The target is ribose-5-phosphate isomerase B from Actinomycetes, an enzyme that interconverts sugar phosphates. The site combines a glycine-rich loop, the helix that follows it and a nearby patch around a phenylalanine.

Target sequence: MKIAIGSDSSGHGLKDAVIAHLQESGHEVIDVGWDGAGEAEYSAHYAKQVAHLIRDEAADRGVLICGTGIGISISANKVRGIRAAVCSEPFTAKHTREHNGSQIIAFGAFVVAPEMAFAITDAFLGAEFKGGIYQERFEIIAGIEAEEARV

Starting minibinder, 92 residues: QTYQERQAIAYKKFVEEYEEFSEKHASDDEEAQELLAKAKEALAALQEVKDSEDEAEWKAAEKEIDKAGRALEYYVENNYPFEIIYDSYDNN

Predicted complex (target, then binder):
Amino acid sequence: MKIAIGSDSSGHGLKDAVIAHLQESGHEVIDVGWDGAGEAEYSAHYAKQVAHLIRDEAADRGVLICGTGIGISISANKVRGIRAAVCSEPFTAKHTREHNGSQIIAFGAFVVAPEMAFAITDAFLGAEFKGGIYQERFEIIAGIEAEEARV
Amino acid sequence: QTYQERQAIAYKKFVEEYEEFSEKHASDDEEAQELLAKAKEALAALQEVKDSEDEAEWKAAEKEIDKAGRALEYYVENNYPFEIIYDSYDNN
């Protein structure tokens, strides 16, 4: 699977650990930064790059990491058609993919240790949107986004 | 594969998953069993129209399985929240 990943400076160390884990699991990783050199951009910059890769079908799923995961997830959700969820344990990571069709998960380097980040990521990547009864729920959310784009 | 065929597969998987869940955790819960039976009935009706060119016929059947599925999901979530969590950590 192609996985786009990004972090701000706070998430950089955990991002490197998650990249290694994903590559050991046989995934292709597209790292949008921050690369650890020079001045980091704001987290929203990396969120937008990952979200665009997903929107443009250049990546299958995304992972975003900052101090808490919250700001970077909010930023990704501003890109049309993108669903990002903050997950601090594997139940919500599986659930958000299965029920909401989320394409991106986020978590915080201040909140989760590397082993938990691997568990969260594995649960998300091992899950698929269920469709069926969840399709209407998915479309209601898409409808809100479409309505707001017209204003 | 058409949209209707993909959705019919998804609805079938939903009913199968909730049947398995009910056998593990709710085999003696009469209301859970009744809701599951309604979902199975709505699934059977949906399967009969999955190849229909009449979009209104498909949508009517889909509305019924959505209704039955939501009722079952709501009941299970409110009455078996810990079992849902436990199963999420087991291979289902």

All structures and binding outcomes here come from computation, not measurement.

At the start, binder helix 1 lies along target K130 to Q135, using Q7, A10, Y11, F14 and E17. Helix 3 brings D66 and R70 toward target E136, and E73 toward target I133, Y134 and R137. Helix 4 rests against target P90 and F91. Each variant is made from the best design so far, called the parent.

## Variant 1

What happens when the binder takes L46→V in helix 2 and D66→N in helix 3?

Result: The variant ranks far better and becomes the parent. Binder D66 holds a negative charge near target E136, whereas the similarly sized, neutral N66 settles against it. Position 46 has no lasting target contact with either side chain. Relief of repulsion is the likely reason, though the two mutations are not tested separately.

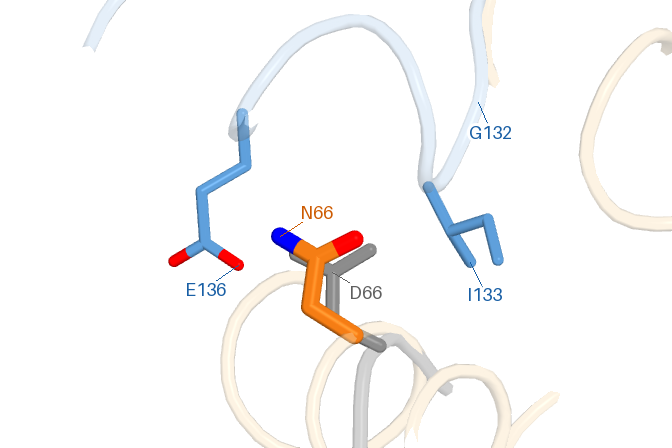
D66→N near target G132, I133 and E136, with the old side chain gray, the new one orange and target residues blue. Each close-up shows one of several predicted models, with close polar atoms joined by dashes; a bond that most other predictions lack is treated as absent in the text.

## Variant 2

How do N66→S and E73→D, both in helix 3, fare together?

Result: They give a poorer predicted binder. S66 hydrogen-bonds to target E136. The shorter D73 keeps its contact with target I133 and hydrogen bond to Y134, but loses the packing on Y134 and salt bridge to R137. Binder F14 also parts from Y134. Either mutation could be responsible.

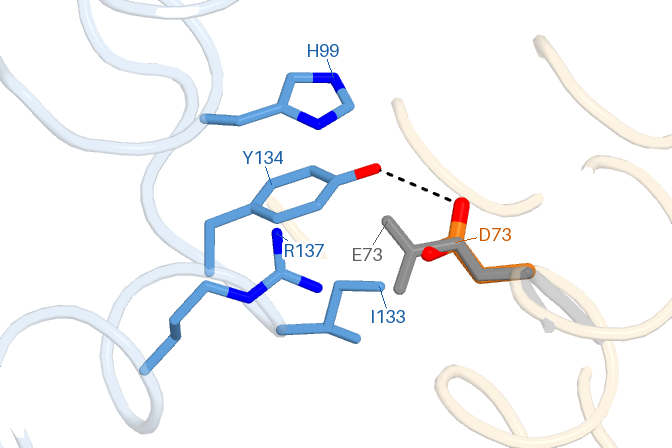
E73→D beside target H99, I133, Y134 and R137.

## Variant 3

What does F14→V in helix 1 do?

Result: The ranking is about the same, and the parent stays. Valine still meets target I133 and Y134 and adds K130. Binder Y18 gains a hydrogen bond to Y134, while binder E73 loses its contacts with I133 and Y134. The gains and losses may cancel.

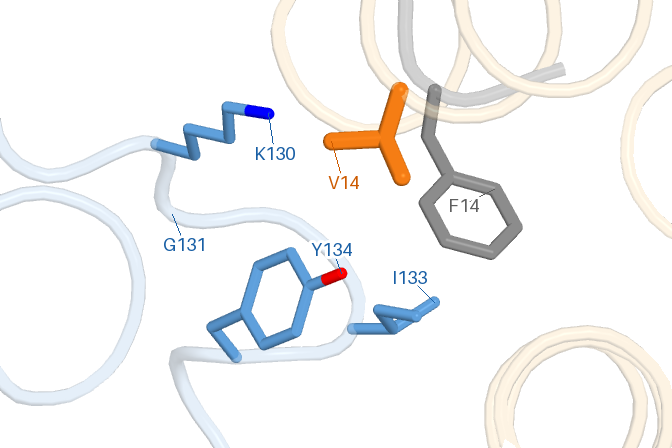
F14→V with target K130, G131, I133 and Y134.

## Variant 4

How does A10→Y, a turn earlier in helix 1, compare with the parent?

Result: It ranks far worse. Binder A10 sits against target G131, and tyrosine touches both G131 and K130. Glycine lets a helix approach closely, so a bulky ring probably fits poorly despite the added contact.

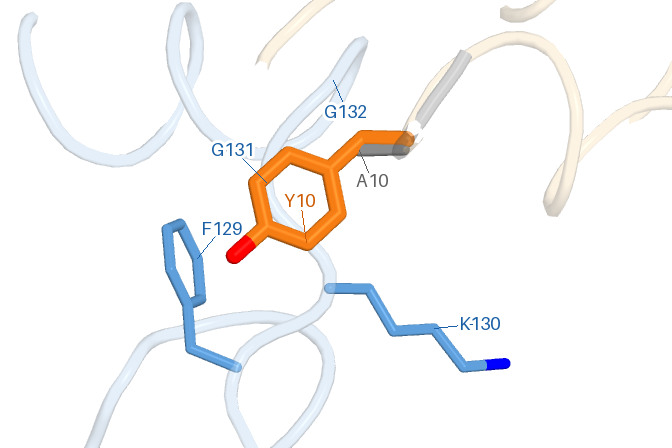
A10→Y beside target F129, K130, G131 and G132.

## Variant 5

What about A10→V at the same position?

Result: This is a far poorer predicted binder. The complex cannot be modelled reliably, leaving no new contacts to interpret. Even valine's modest branching may be too much against target G131.

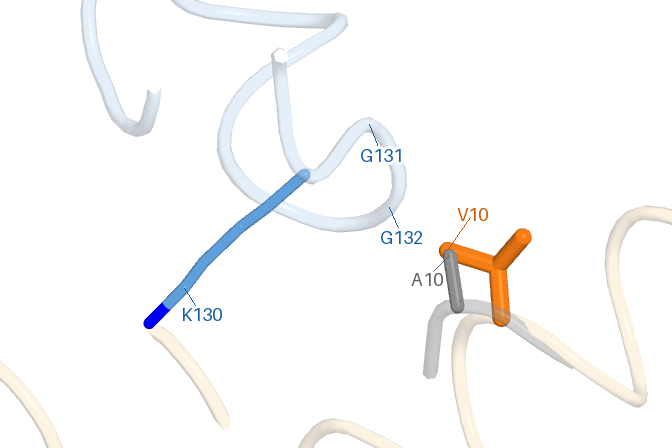
A10→V near target K130, G131 and G132.

## Variant 6

Where does E73→Y in helix 3 leave the design?

Result: It ranks worse. Tyrosine lies against target H99, I133 and Y134, but gives up the glutamate's hydrogen bond to Y134 and salt bridge to R137. Aromatic packing seems an inadequate substitute for those polar interactions.

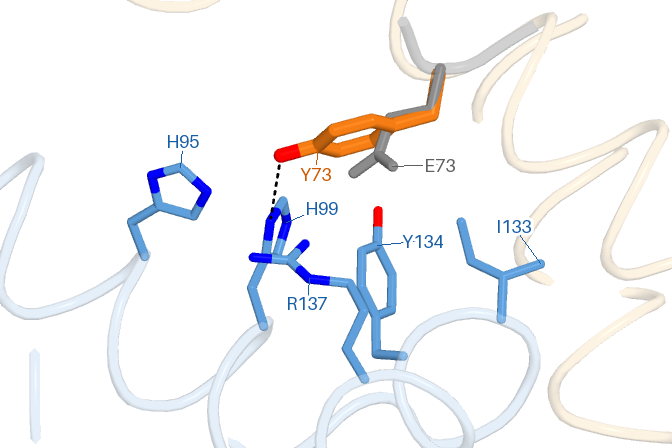
E73→Y among target H95, H99, I133, Y134 and R137.

## Variant 7

What follows from pairing N66→F in helix 3 with S88→W in helix 4?

Result: Predicted binding is far poorer. F66 spreads from target E136 onto G132 and I133, while W88 loses serine's contact with target F91. Binder Y86 and Y89 now meet F91, and Y89 gains a backbone hydrogen bond to target K94. However, binder I84 leaves F91 and binder E73 leaves I133. The added bulk may shift the interface, but neither mutation can be blamed alone.

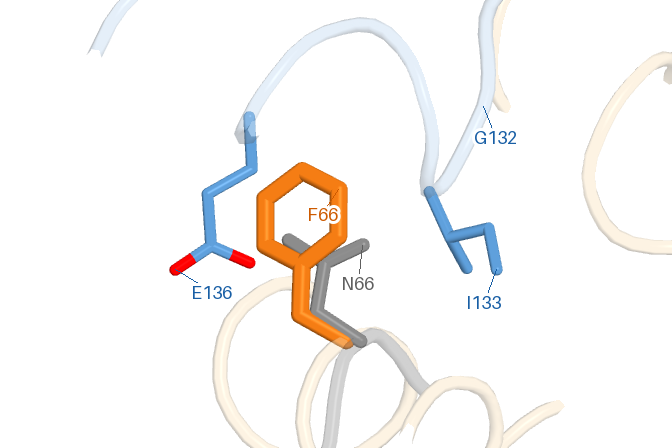
N66→F with target G132, I133 and E136.

## Variant 8

What is the effect of A10→G in helix 1?

Result: The design ranks far worse. Glycine loses the packing against target G131 and only grazes K130 and G132. Binder N66 also stops packing against E136, as does E73 against I133 and Y134. Alanine's methyl group appears to fill a space too tight for valine or tyrosine, and it also favors a helix more than these replacements do.

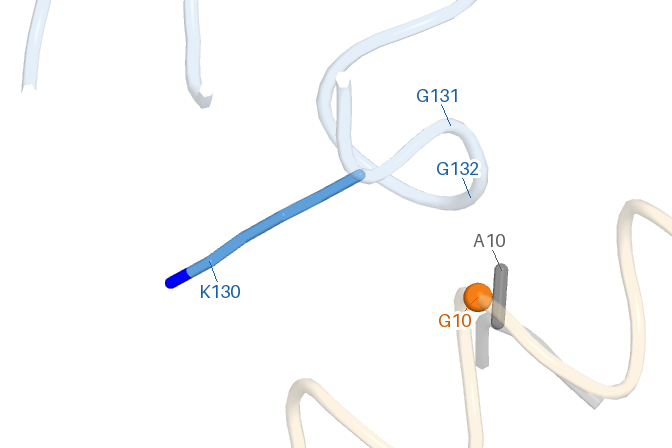
A10→G next to target K130, G131 and G132.

## Variant 9

How does the binder respond to F14→Y in helix 1 plus N66→Q in helix 3?

Result: The pair ranks far worse. In the parent, F14 touches target I133 and Y134, and N66 touches E136. The variant has no dependable placement on the target, so contacts cannot show whether the added hydroxyl or the longer amide matters.

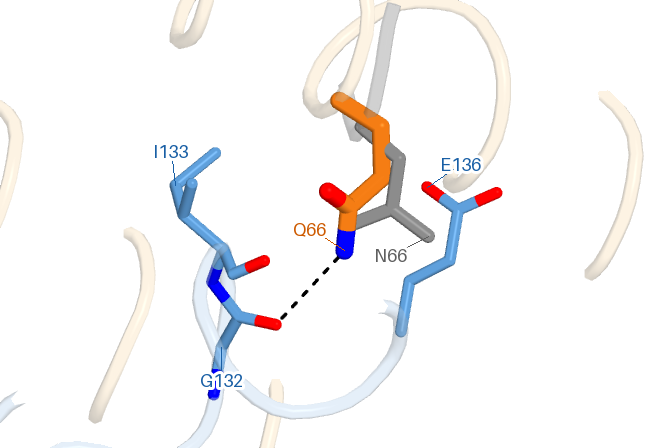
N66→Q near target G132, I133 and E136.

## Variant 10

What does N66→S do on its own?

Result: It makes a poorer predicted binder. Serine trades asparagine's packing against target E136 for a hydrogen bond, suggesting that fit matters more here than that bond. This mutation could account for at least part of the decline in variant 2.

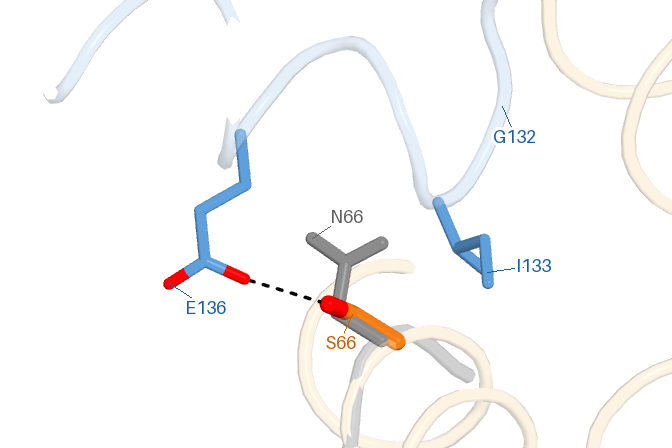
N66→S beside target G132, I133 and E136.

## Variant 11

How does Y18→E in helix 1 affect the ranking?

Result: Little changes, and the parent is retained. Binder Y18 only brushes target Y134, and glutamate makes no persistent contact. Binder F14 also loses touch with Y134, apparently at little cost.

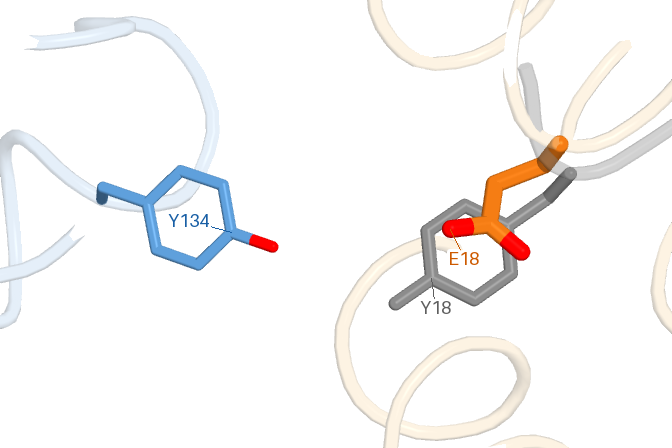
Y18→E with target Y134.

## Variant 12

What comes of I9→E, also in helix 1?

Result: It ranks about level with the parent and is not kept. Neither side chain steadily engages the target, which probably explains why the new charge is tolerated.

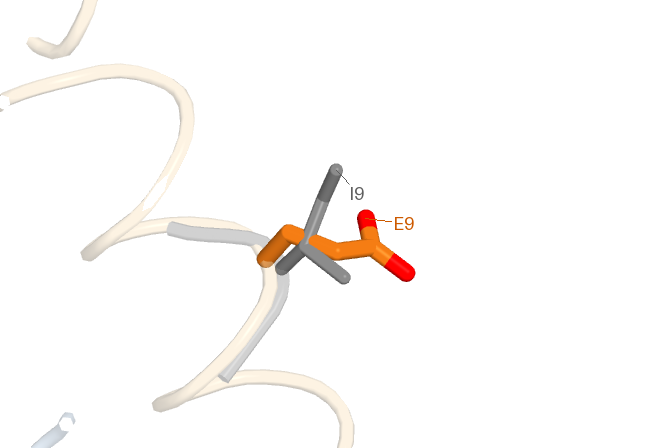
I9→E, with no target residue close enough to be drawn.

## Variant 13

How does R70→N in helix 3 fare?

Result: This is a better predicted binder, and it becomes the parent. Arginine's salt bridge to target E136 gives way to a hydrogen bond from asparagine to R137, while binder E73 stops touching I133. A compact, neutral amide may suit these adjacent opposite charges better than a long, positive side chain.

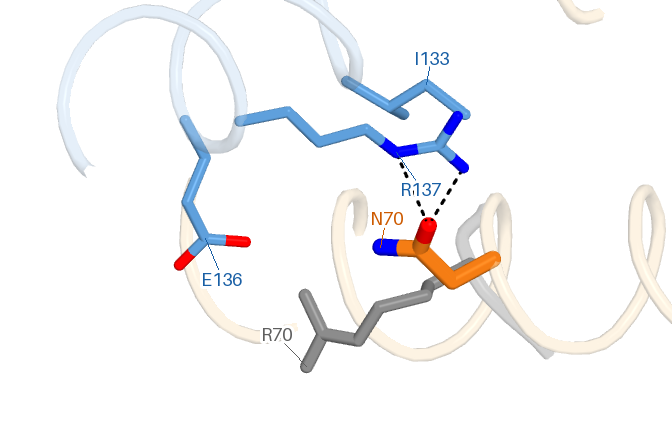
R70→N near target I133, E136 and R137.

## Variant 14

What happens with F14→Y alone?

Result: It ranks far worse. Both rings lie against target I133 and Y134, so the contacts do not explain the drop. One possibility is that the hydroxyl is costly to bury in a spot that accepts nonpolar phenylalanine and valine.

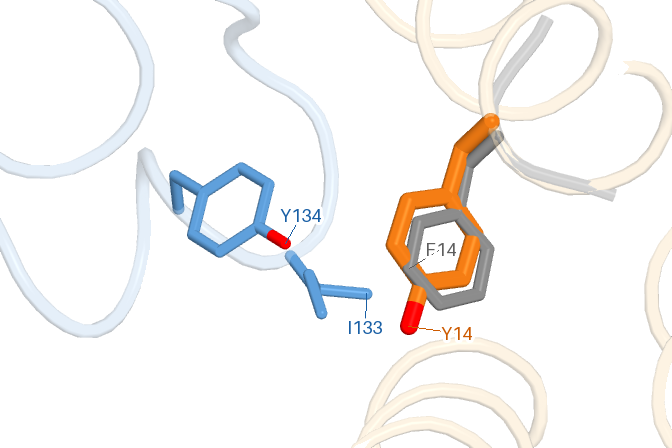
F14→Y beside target I133 and Y134.

## Variant 15

Where does S88→F in helix 4 rank?

Result: It ranks better and is carried forward. Serine touches target F91, yet phenylalanine has no stable target contact. The contacts therefore leave the gain unexplained, although an effect on the binder's own fold is possible.

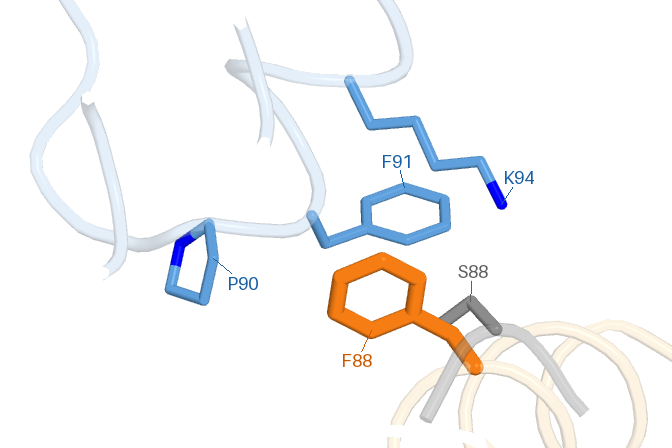
S88→F with target P90, F91 and K94.

## The resulting design

The best design is variant 15, which carries L46→V, D66→N, R70→N and S88→F. It ranks far better than the start, and its interface is confidently predicted.

Final sequence: QTYQERQAIAYKKFVEEYEEFSEKHASDDEEAQELLAKAKEALAAVQEVKDSEDEAEWKAAEKEINKAGNALEYYVENNYPFEIIYDFYDNN

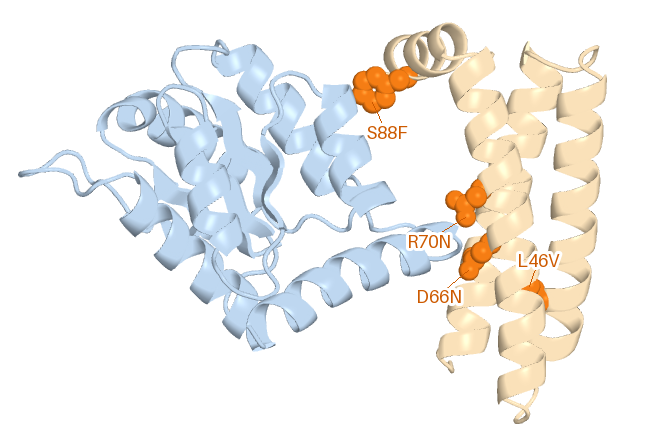
The final complex, with the target pale blue, the binder pale orange and side chains that differ from the start as orange spheres.

## What the target wants

The predictions favor an interface carried by binder helices 1 and 3. In helix 1, Q7 hydrogen-bonds to the target G132 backbone, Y11 covers G132 and I133, and E17 pairs with K130, though none of these positions is varied. Position 10 calls for alanine against target G131, rather than glycine, valine or tyrosine. Position 14 suits nonpolar phenylalanine or valine against I133 and Y134, with tyrosine best avoided.

In helix 3, the predictions favor neutral asparagines at 66 and 70, near target E136 and R137. Serine at 66 is disfavored, as probably is a negative charge. Position 73 does best with glutamate, which reaches both target Y134 and R137, so avoid trading its polar interactions for a ring. Outside the steady interface, phenylalanine is favored over serine at binder position 88, while positions 9 and 18 tolerate glutamate without benefit.